Biochemist: The target is mannose-binding lectin, or possibly one domain of it, and the site is a patch of strands and loops.

Target sequence: MAAQDTATTDERDLIWNPPHGHDGGQLFKAVQNGNVNVSALNVYTHDGPGDHEVIKAIEVEWTNGQTHKYGHASGPSTSTTFHKSERITKFIIYGGDWVDAIYYESTRLPGGWKAGGSGGIPAEQDIGNGVFVGLWGNAGFDIDSLGGVFESSKDKADK

Starting minibinder, 64 residues: MKTLEELGEELDREQQEMQEEFGPFPDVRKLSPADRERARDLFRRFKAYRQARNEDVRRRRRRQ

How do they meet?

Structural biologist: All structures and changes in binding here are computed, not measured. The binder's first helix reaches target Leu27 and Lys29, and its loop rests against target Gln26 and Tyr70. Its second helix covers target Ile15, Trp16 and Trp136, with arginines pairing with target Asp13 and Asp126.

Biochemist: What does E9D+A39V+F46L+N54K do to the binder?

Structural biologist: Predicted affinity falls sharply, leaving no reliable pose. Binder Phe46 lies against target Trp16 and Trp136, and binder Asn54 hydrogen-bonds to that Trp16's backbone. Losing either could matter.

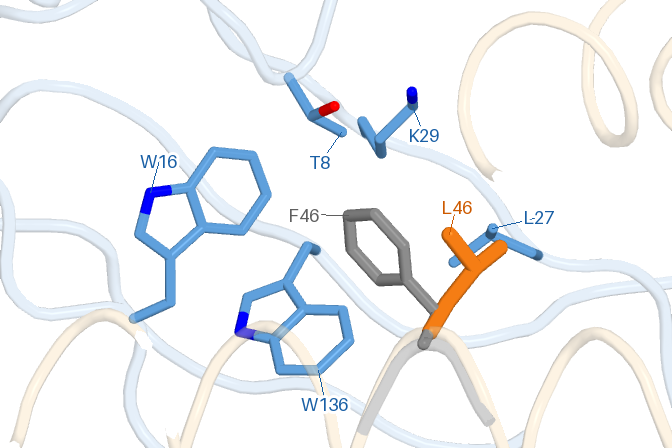
F46L overlaid on the earlier pose near target Trp16 and Trp136, with the old side chain gray, the new orange and target residues blue. Dashes in these pictures mark polar contacts in a single prediction; a bond that most other predictions lack is treated as absent in the text.

Biochemist: And Q15N+F25M+R40N+R58L?

Structural biologist: It badly underperforms in silico and cannot be placed with confidence. Shortening binder Gln15 may break hydrogen bonds to target Leu27 and Lys29, while R58L removes the charge paired with target Asp126.

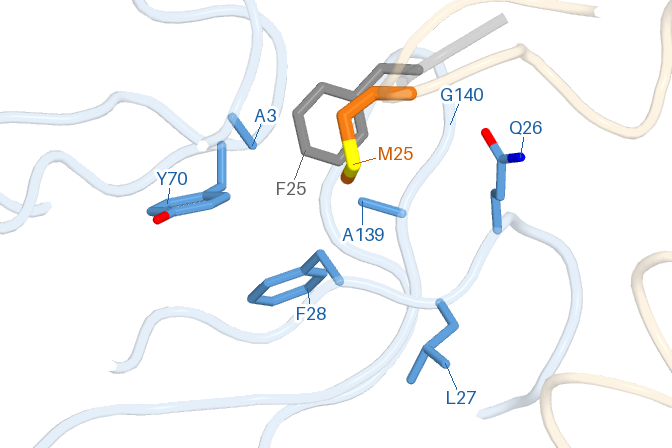
F25M on the earlier pose, near target Phe28, Tyr70 and Ala139.

Biochemist: What about Q51S+R58Y+R60T+R61K?

Structural biologist: By the model, it is far less likely to bind. No dependable pose emerges, perhaps because the arginines pairing with target Asp13 and Asp126 are replaced together.

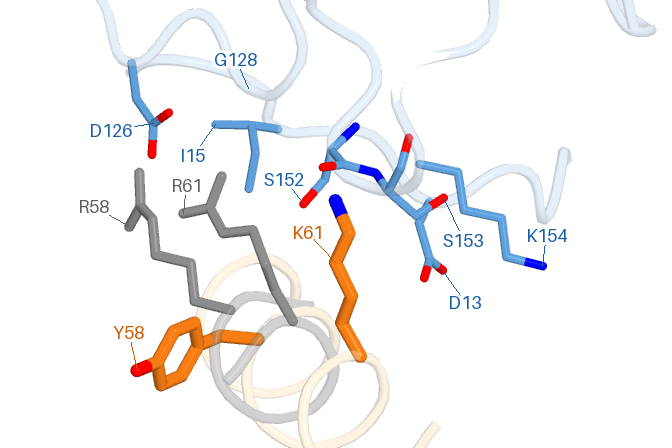
R58Y+R61K on the earlier pose, near target Ile15 and Asp126.

Biochemist: And R61N alone?

Structural biologist: Predicted affinity rises, and this becomes the baseline for subsequent rounds. Near the second helix's end, a salt bridge to target Asp126 gives way to a hydrogen bond with target Ser152 and packing against Ser153 and Lys154. A short, neutral amide may suit that lysine-bearing stretch better.

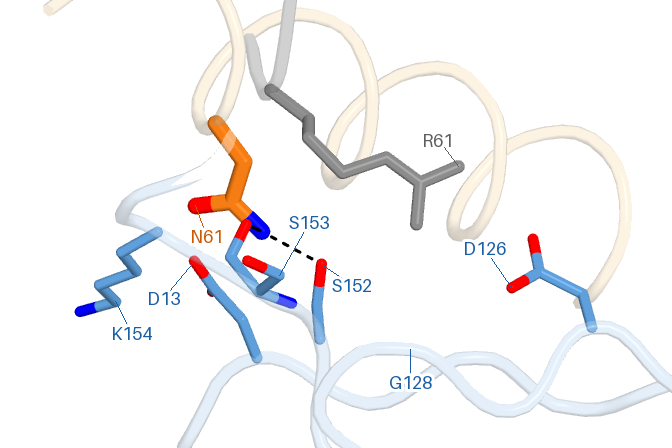
R61N near target Asp126, Ser152 and Lys154.

Biochemist: How does Q16D+V28D+R50W+N54V fare?

Structural biologist: It is predicted to bind much more weakly, with no trustworthy pose. V28D puts charge where the binder's loop meets target Gly25, and N54V removes a hydrogen-bonding group, though neither is isolated here.

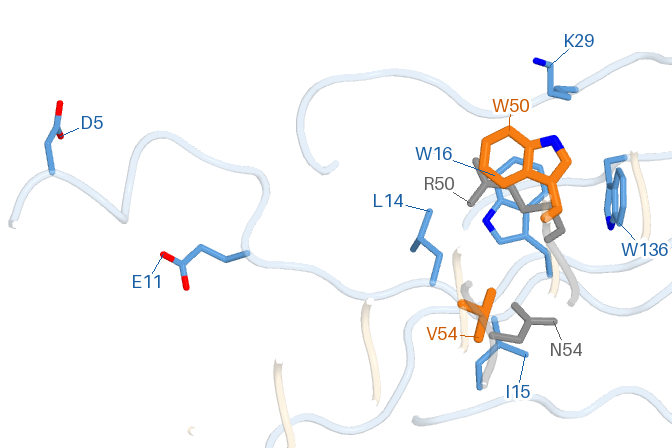
R50W+N54V near target Ile15, Trp16 and Trp136.

Biochemist: What does A39L do?

Structural biologist: Predicted affinity drops steeply. Ala39, in the binder's second helix, only grazes target Gly25. Leucine has no reliable pose, so the contacts leave this unexplained.

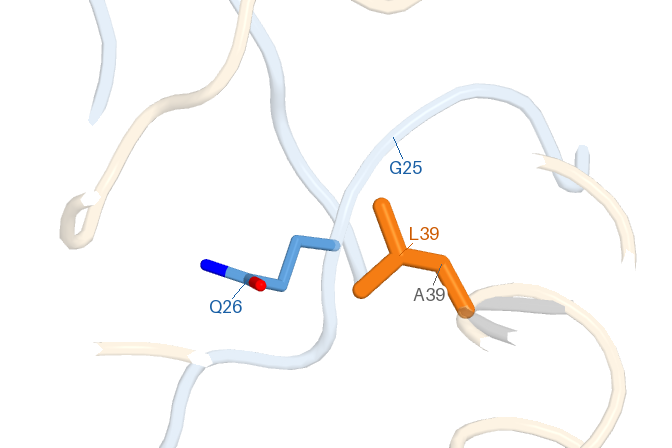
A39L on the earlier pose, near target Gly25 and Gln26.

Biochemist: And F43S+R50H+V57H+Q64E?

Structural biologist: It underperforms heavily in silico, and its placement is uncertain. Binder Phe43 spans target Pro19, Leu27 and Gly137, among others. Serine cannot fill that space, making it a plausible culprit.

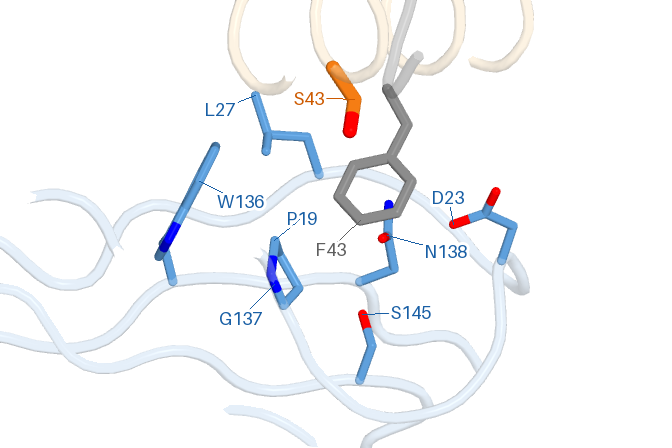
F43S near target Pro19, Leu27 and Gly137.

Biochemist: What about E5T+F25I+V28L+R40F?

Structural biologist: Binding is far less likely by the model, which finds no convincing pose. The binder's loop lays Phe25 against target Tyr70 and Ala139. Branched isoleucine may fit less well, but the other substitutions could contribute.

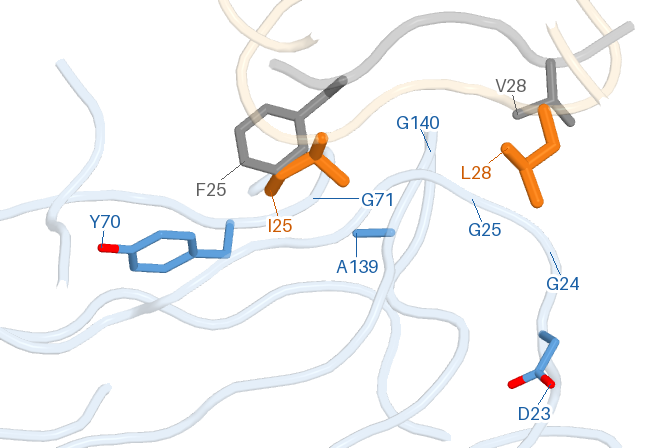
F25I+V28L on the earlier pose, near target Gly25, Tyr70 and Ala139.

Biochemist: And Q19I?

Structural biologist: Predicted affinity falls a long way, and the pose becomes unreliable. Gln19, in the binder's first helix, merely brushes target Ala2, Gln26 and Leu27, which hardly explains the loss.

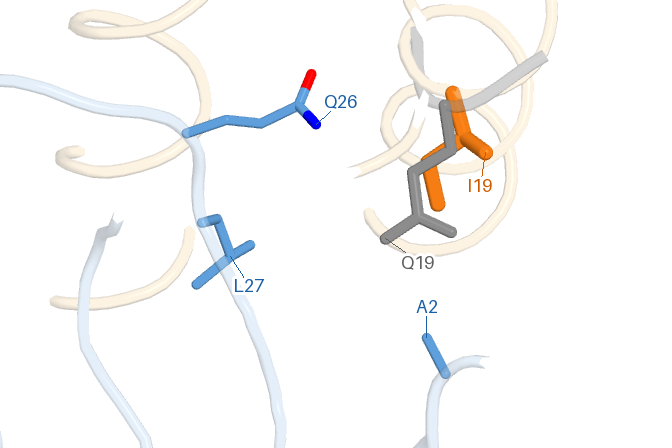
Q19I on the earlier pose, near target Gln26 and Leu27.

Biochemist: How about N54I?

Structural biologist: This is predicted to bind far more weakly, without a dependable pose. Binder Asn54 rests on target Ile15 and bonds to the backbone of target Trp16. Isoleucine's side chain cannot hydrogen-bond, suggesting the amide matters. The earlier lysine and valine variants fit that reading.

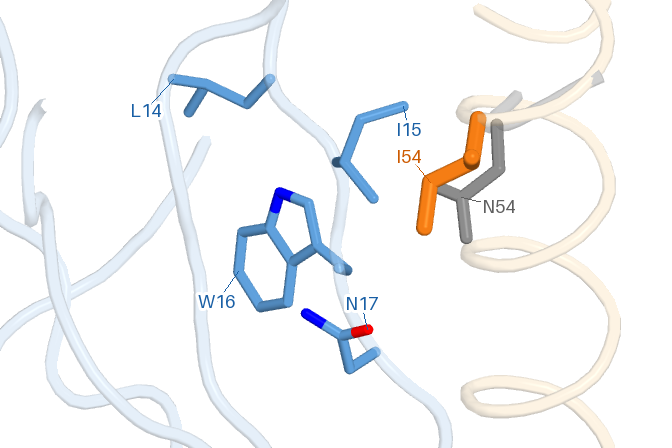
N54I on the earlier pose, near target Ile15 and Trp16.

Biochemist: And R50F?

Structural biologist: Predicted affinity is essentially unchanged, so the baseline stays. Midway along the second helix, phenylalanine keeps arginine's contacts with target Trp16 and Trp136 and adds target Thr8 and Lys29. However, binder Phe46 loses target Trp136, possibly offsetting the gain.

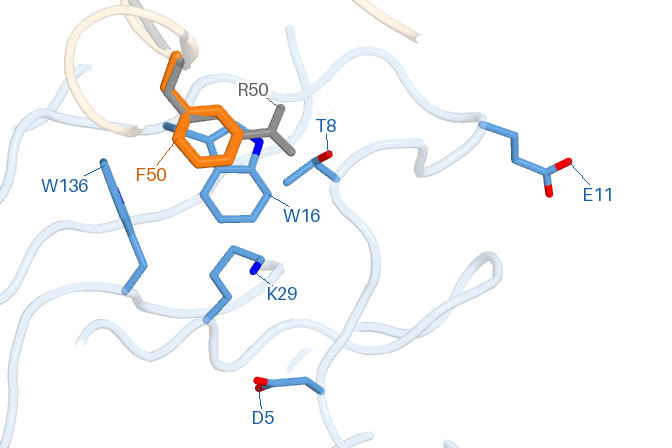
R50F near target Trp16, Lys29 and Trp136.

Biochemist: What happens with M18Q+A39T+F46L+N54L?

Structural biologist: It greatly underperforms in silico, with no settled pose. Binder Asn54 again loses its amide, which may suffice, and F46L removes a ring from beside the target's tryptophans.

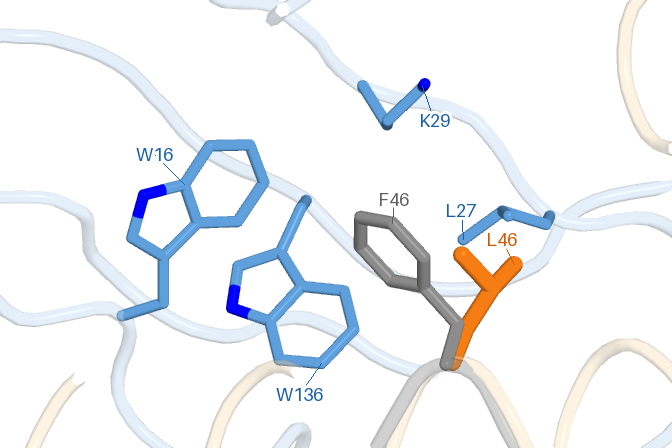
F46L on the earlier pose, near target Trp16, Leu27 and Trp136.

Biochemist: And E9A+M18L+A39L+R50F?

Structural biologist: It is predicted to bind more tightly and becomes the baseline. Binder Phe50 covers target Trp16, Lys29 and Trp136, and binder Leu39 now nestles against target Gly25. New hydrogen bonds join binder Leu18's backbone to target Gln26, and binder Gln19 to target Leu27's backbone. Binder Ala9 makes no lasting contact. Alone, A39L is strongly unfavorable and R50F neutral, so the benefit seems to depend on context, and no single substitution earns the credit.

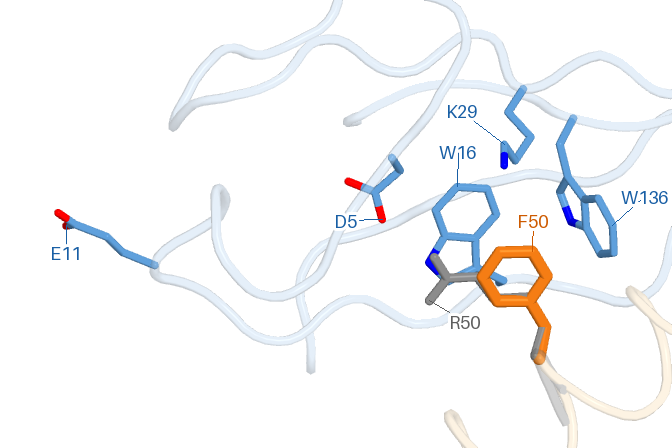
R50F among target Trp16, Lys29 and Trp136.

Biochemist: What about Q15E+F25N+F50P+V57I?

Structural biologist: Predicted affinity plunges, and no reliable pose remains. The binder loses rings facing target Tyr70 and Trp136, while proline may also distort its second helix.

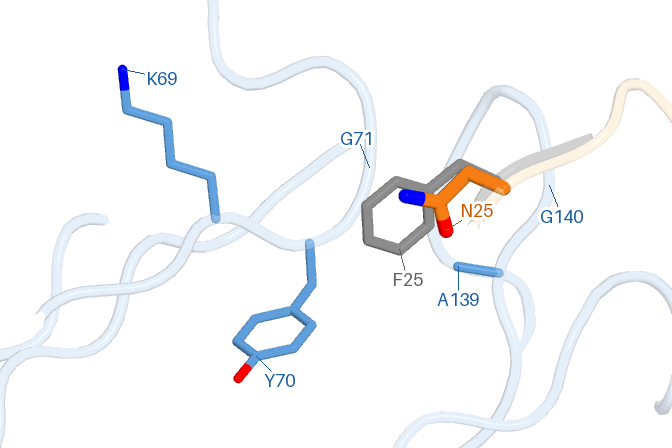
F25N on the earlier pose, near target Tyr70 and Ala139.

Biochemist: And G23T+P24I+R40F+F43E?

Structural biologist: The model makes it much less likely to bind. Binder Glu43 hydrogen-bonds to target Asn138 but loses much of phenylalanine's packing and sits near target Asp23, where like charges probably repel. R40F loses contact with that aspartate, and the binder's backbone at 23 no longer bonds to target Gln26.

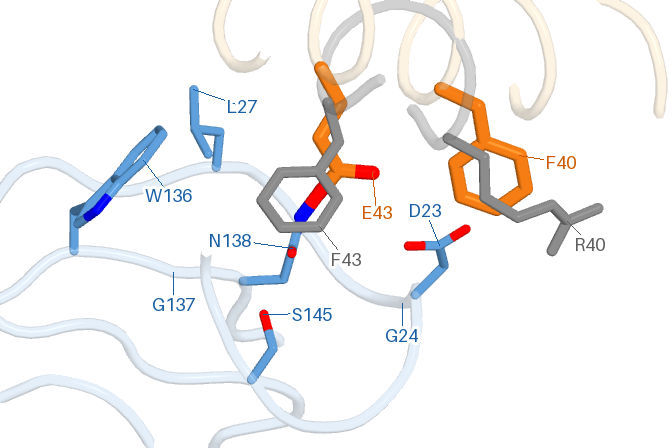
F43E+R40F near target Asp23, Leu27 and Asn138.

Biochemist: What does Q19I do on this baseline?

Structural biologist: It performs about equally in silico and is not kept. Isoleucine retains packing against target Gln26 but loses the hydrogen bond to target Leu27, which therefore seems dispensable. The same substitution can evidently cost very different amounts on different baselines.

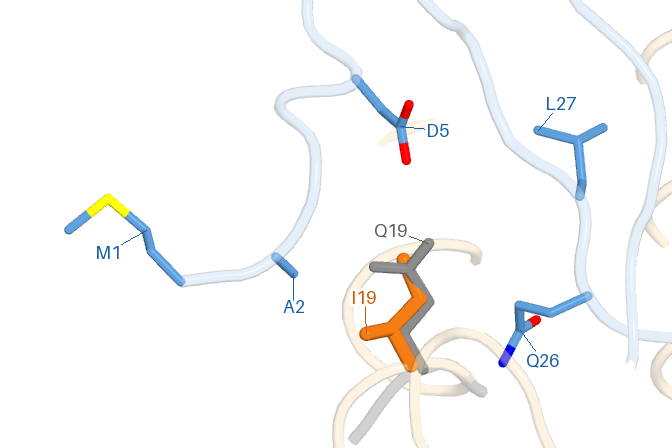
Q19I near target Gln26 and Leu27.

Biochemist: And F50P alone?

Structural biologist: Predicted affinity falls drastically, with no credible pose. Proline removes the ring covering target Trp16 and Trp136 and lacks the backbone hydrogen a helix needs, so both packing and shape may suffer.

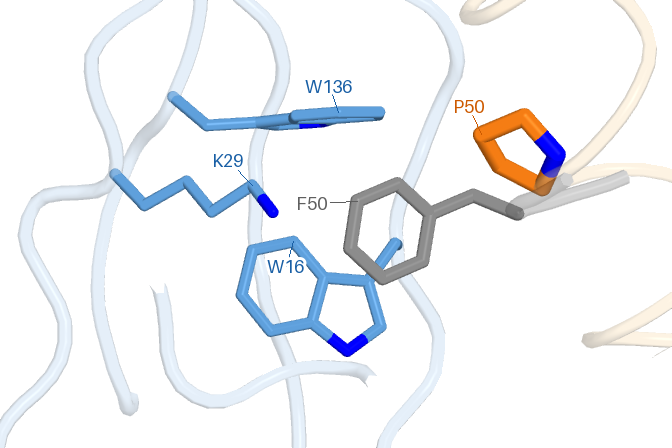
F50P near target Trp16, Lys29 and Trp136.

Biochemist: How about Q15I+L18M+V28A+N61F?

Structural biologist: It underperforms by a wide margin in silico. Binder Ile15 and Phe61 still lie against the target, but hydrogen bonds to target Gln26, Leu27, Lys29 and Ser152 disappear. Nonpolar contact seems a poor replacement here.

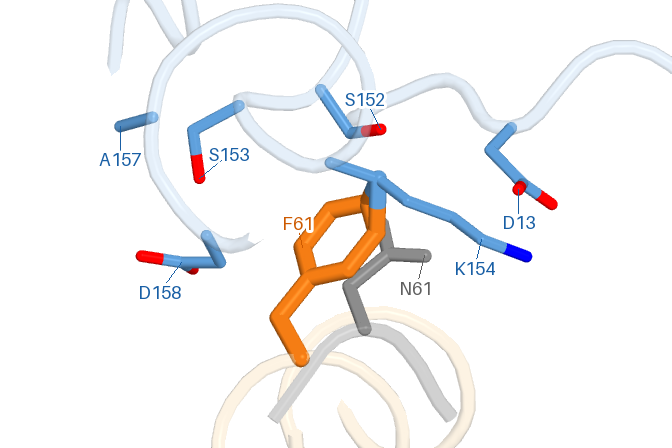
N61F near target Asp13, Ser152 and Lys154.

Biochemist: And Q15R+F25V+F50L+R62Q?

Structural biologist: It is predicted to bind much more weakly. Binder Arg15 lacks glutamine's hydrogen bonds to target Leu27 and Lys29, and binder Leu50 keeps the target's tryptophans but loses its Lys29. Binder residue 25 shifts from target Tyr70 and Ala139 to Phe141. Any of these could contribute.

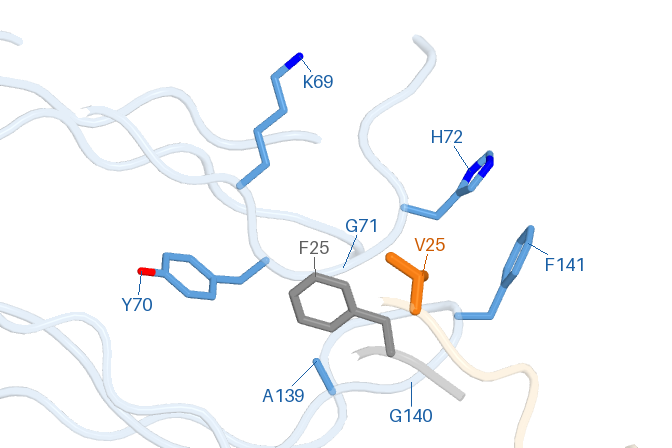
F25V near target Tyr70, Ala139 and Phe141.

Biochemist: Which design comes out best?

Structural biologist: The one carrying E9A+M18L+A39L+R50F+R61N, which far outperforms the start in silico and has a confidently modelled interface.

Its sequence: MKTLEELGAELDREQQELQEEFGPFPDVRKLSPADRERLRDLFRRFKAYFQARNEDVRRRNRRQ

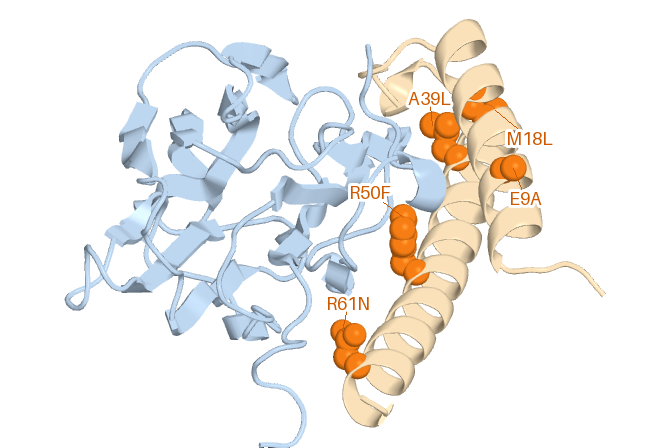
The final complex, with the target pale blue, the binder pale orange and side chains differing from the start as orange spheres.

Biochemist: What does this target want from a binder?

Structural biologist: The predictions favor an aromatic center flanked by hydrogen bonds. Binder Phe43 and Phe46 cover target Leu27, and binder Phe25 meets target Tyr70, though these rings change only in combinations. Binder position 50 accepts phenylalanine or arginine over the target's tryptophans.

Single substitutions support asparagine at binder 54, for target Trp16's backbone, and at binder 61, for target Ser152. Less directly, the predictions favor binder Gln15 beside target Leu27 and Lys29, and binder Arg58 and Arg60 opposite target Asp126 and Asp13.

They disfavor proline at binder 50, small or acidic residues at 43, and nonpolar replacements for the amides at 15, 54 and 61. Substitutions at binder 19 and 39 depend on context and need reassessing on each baseline.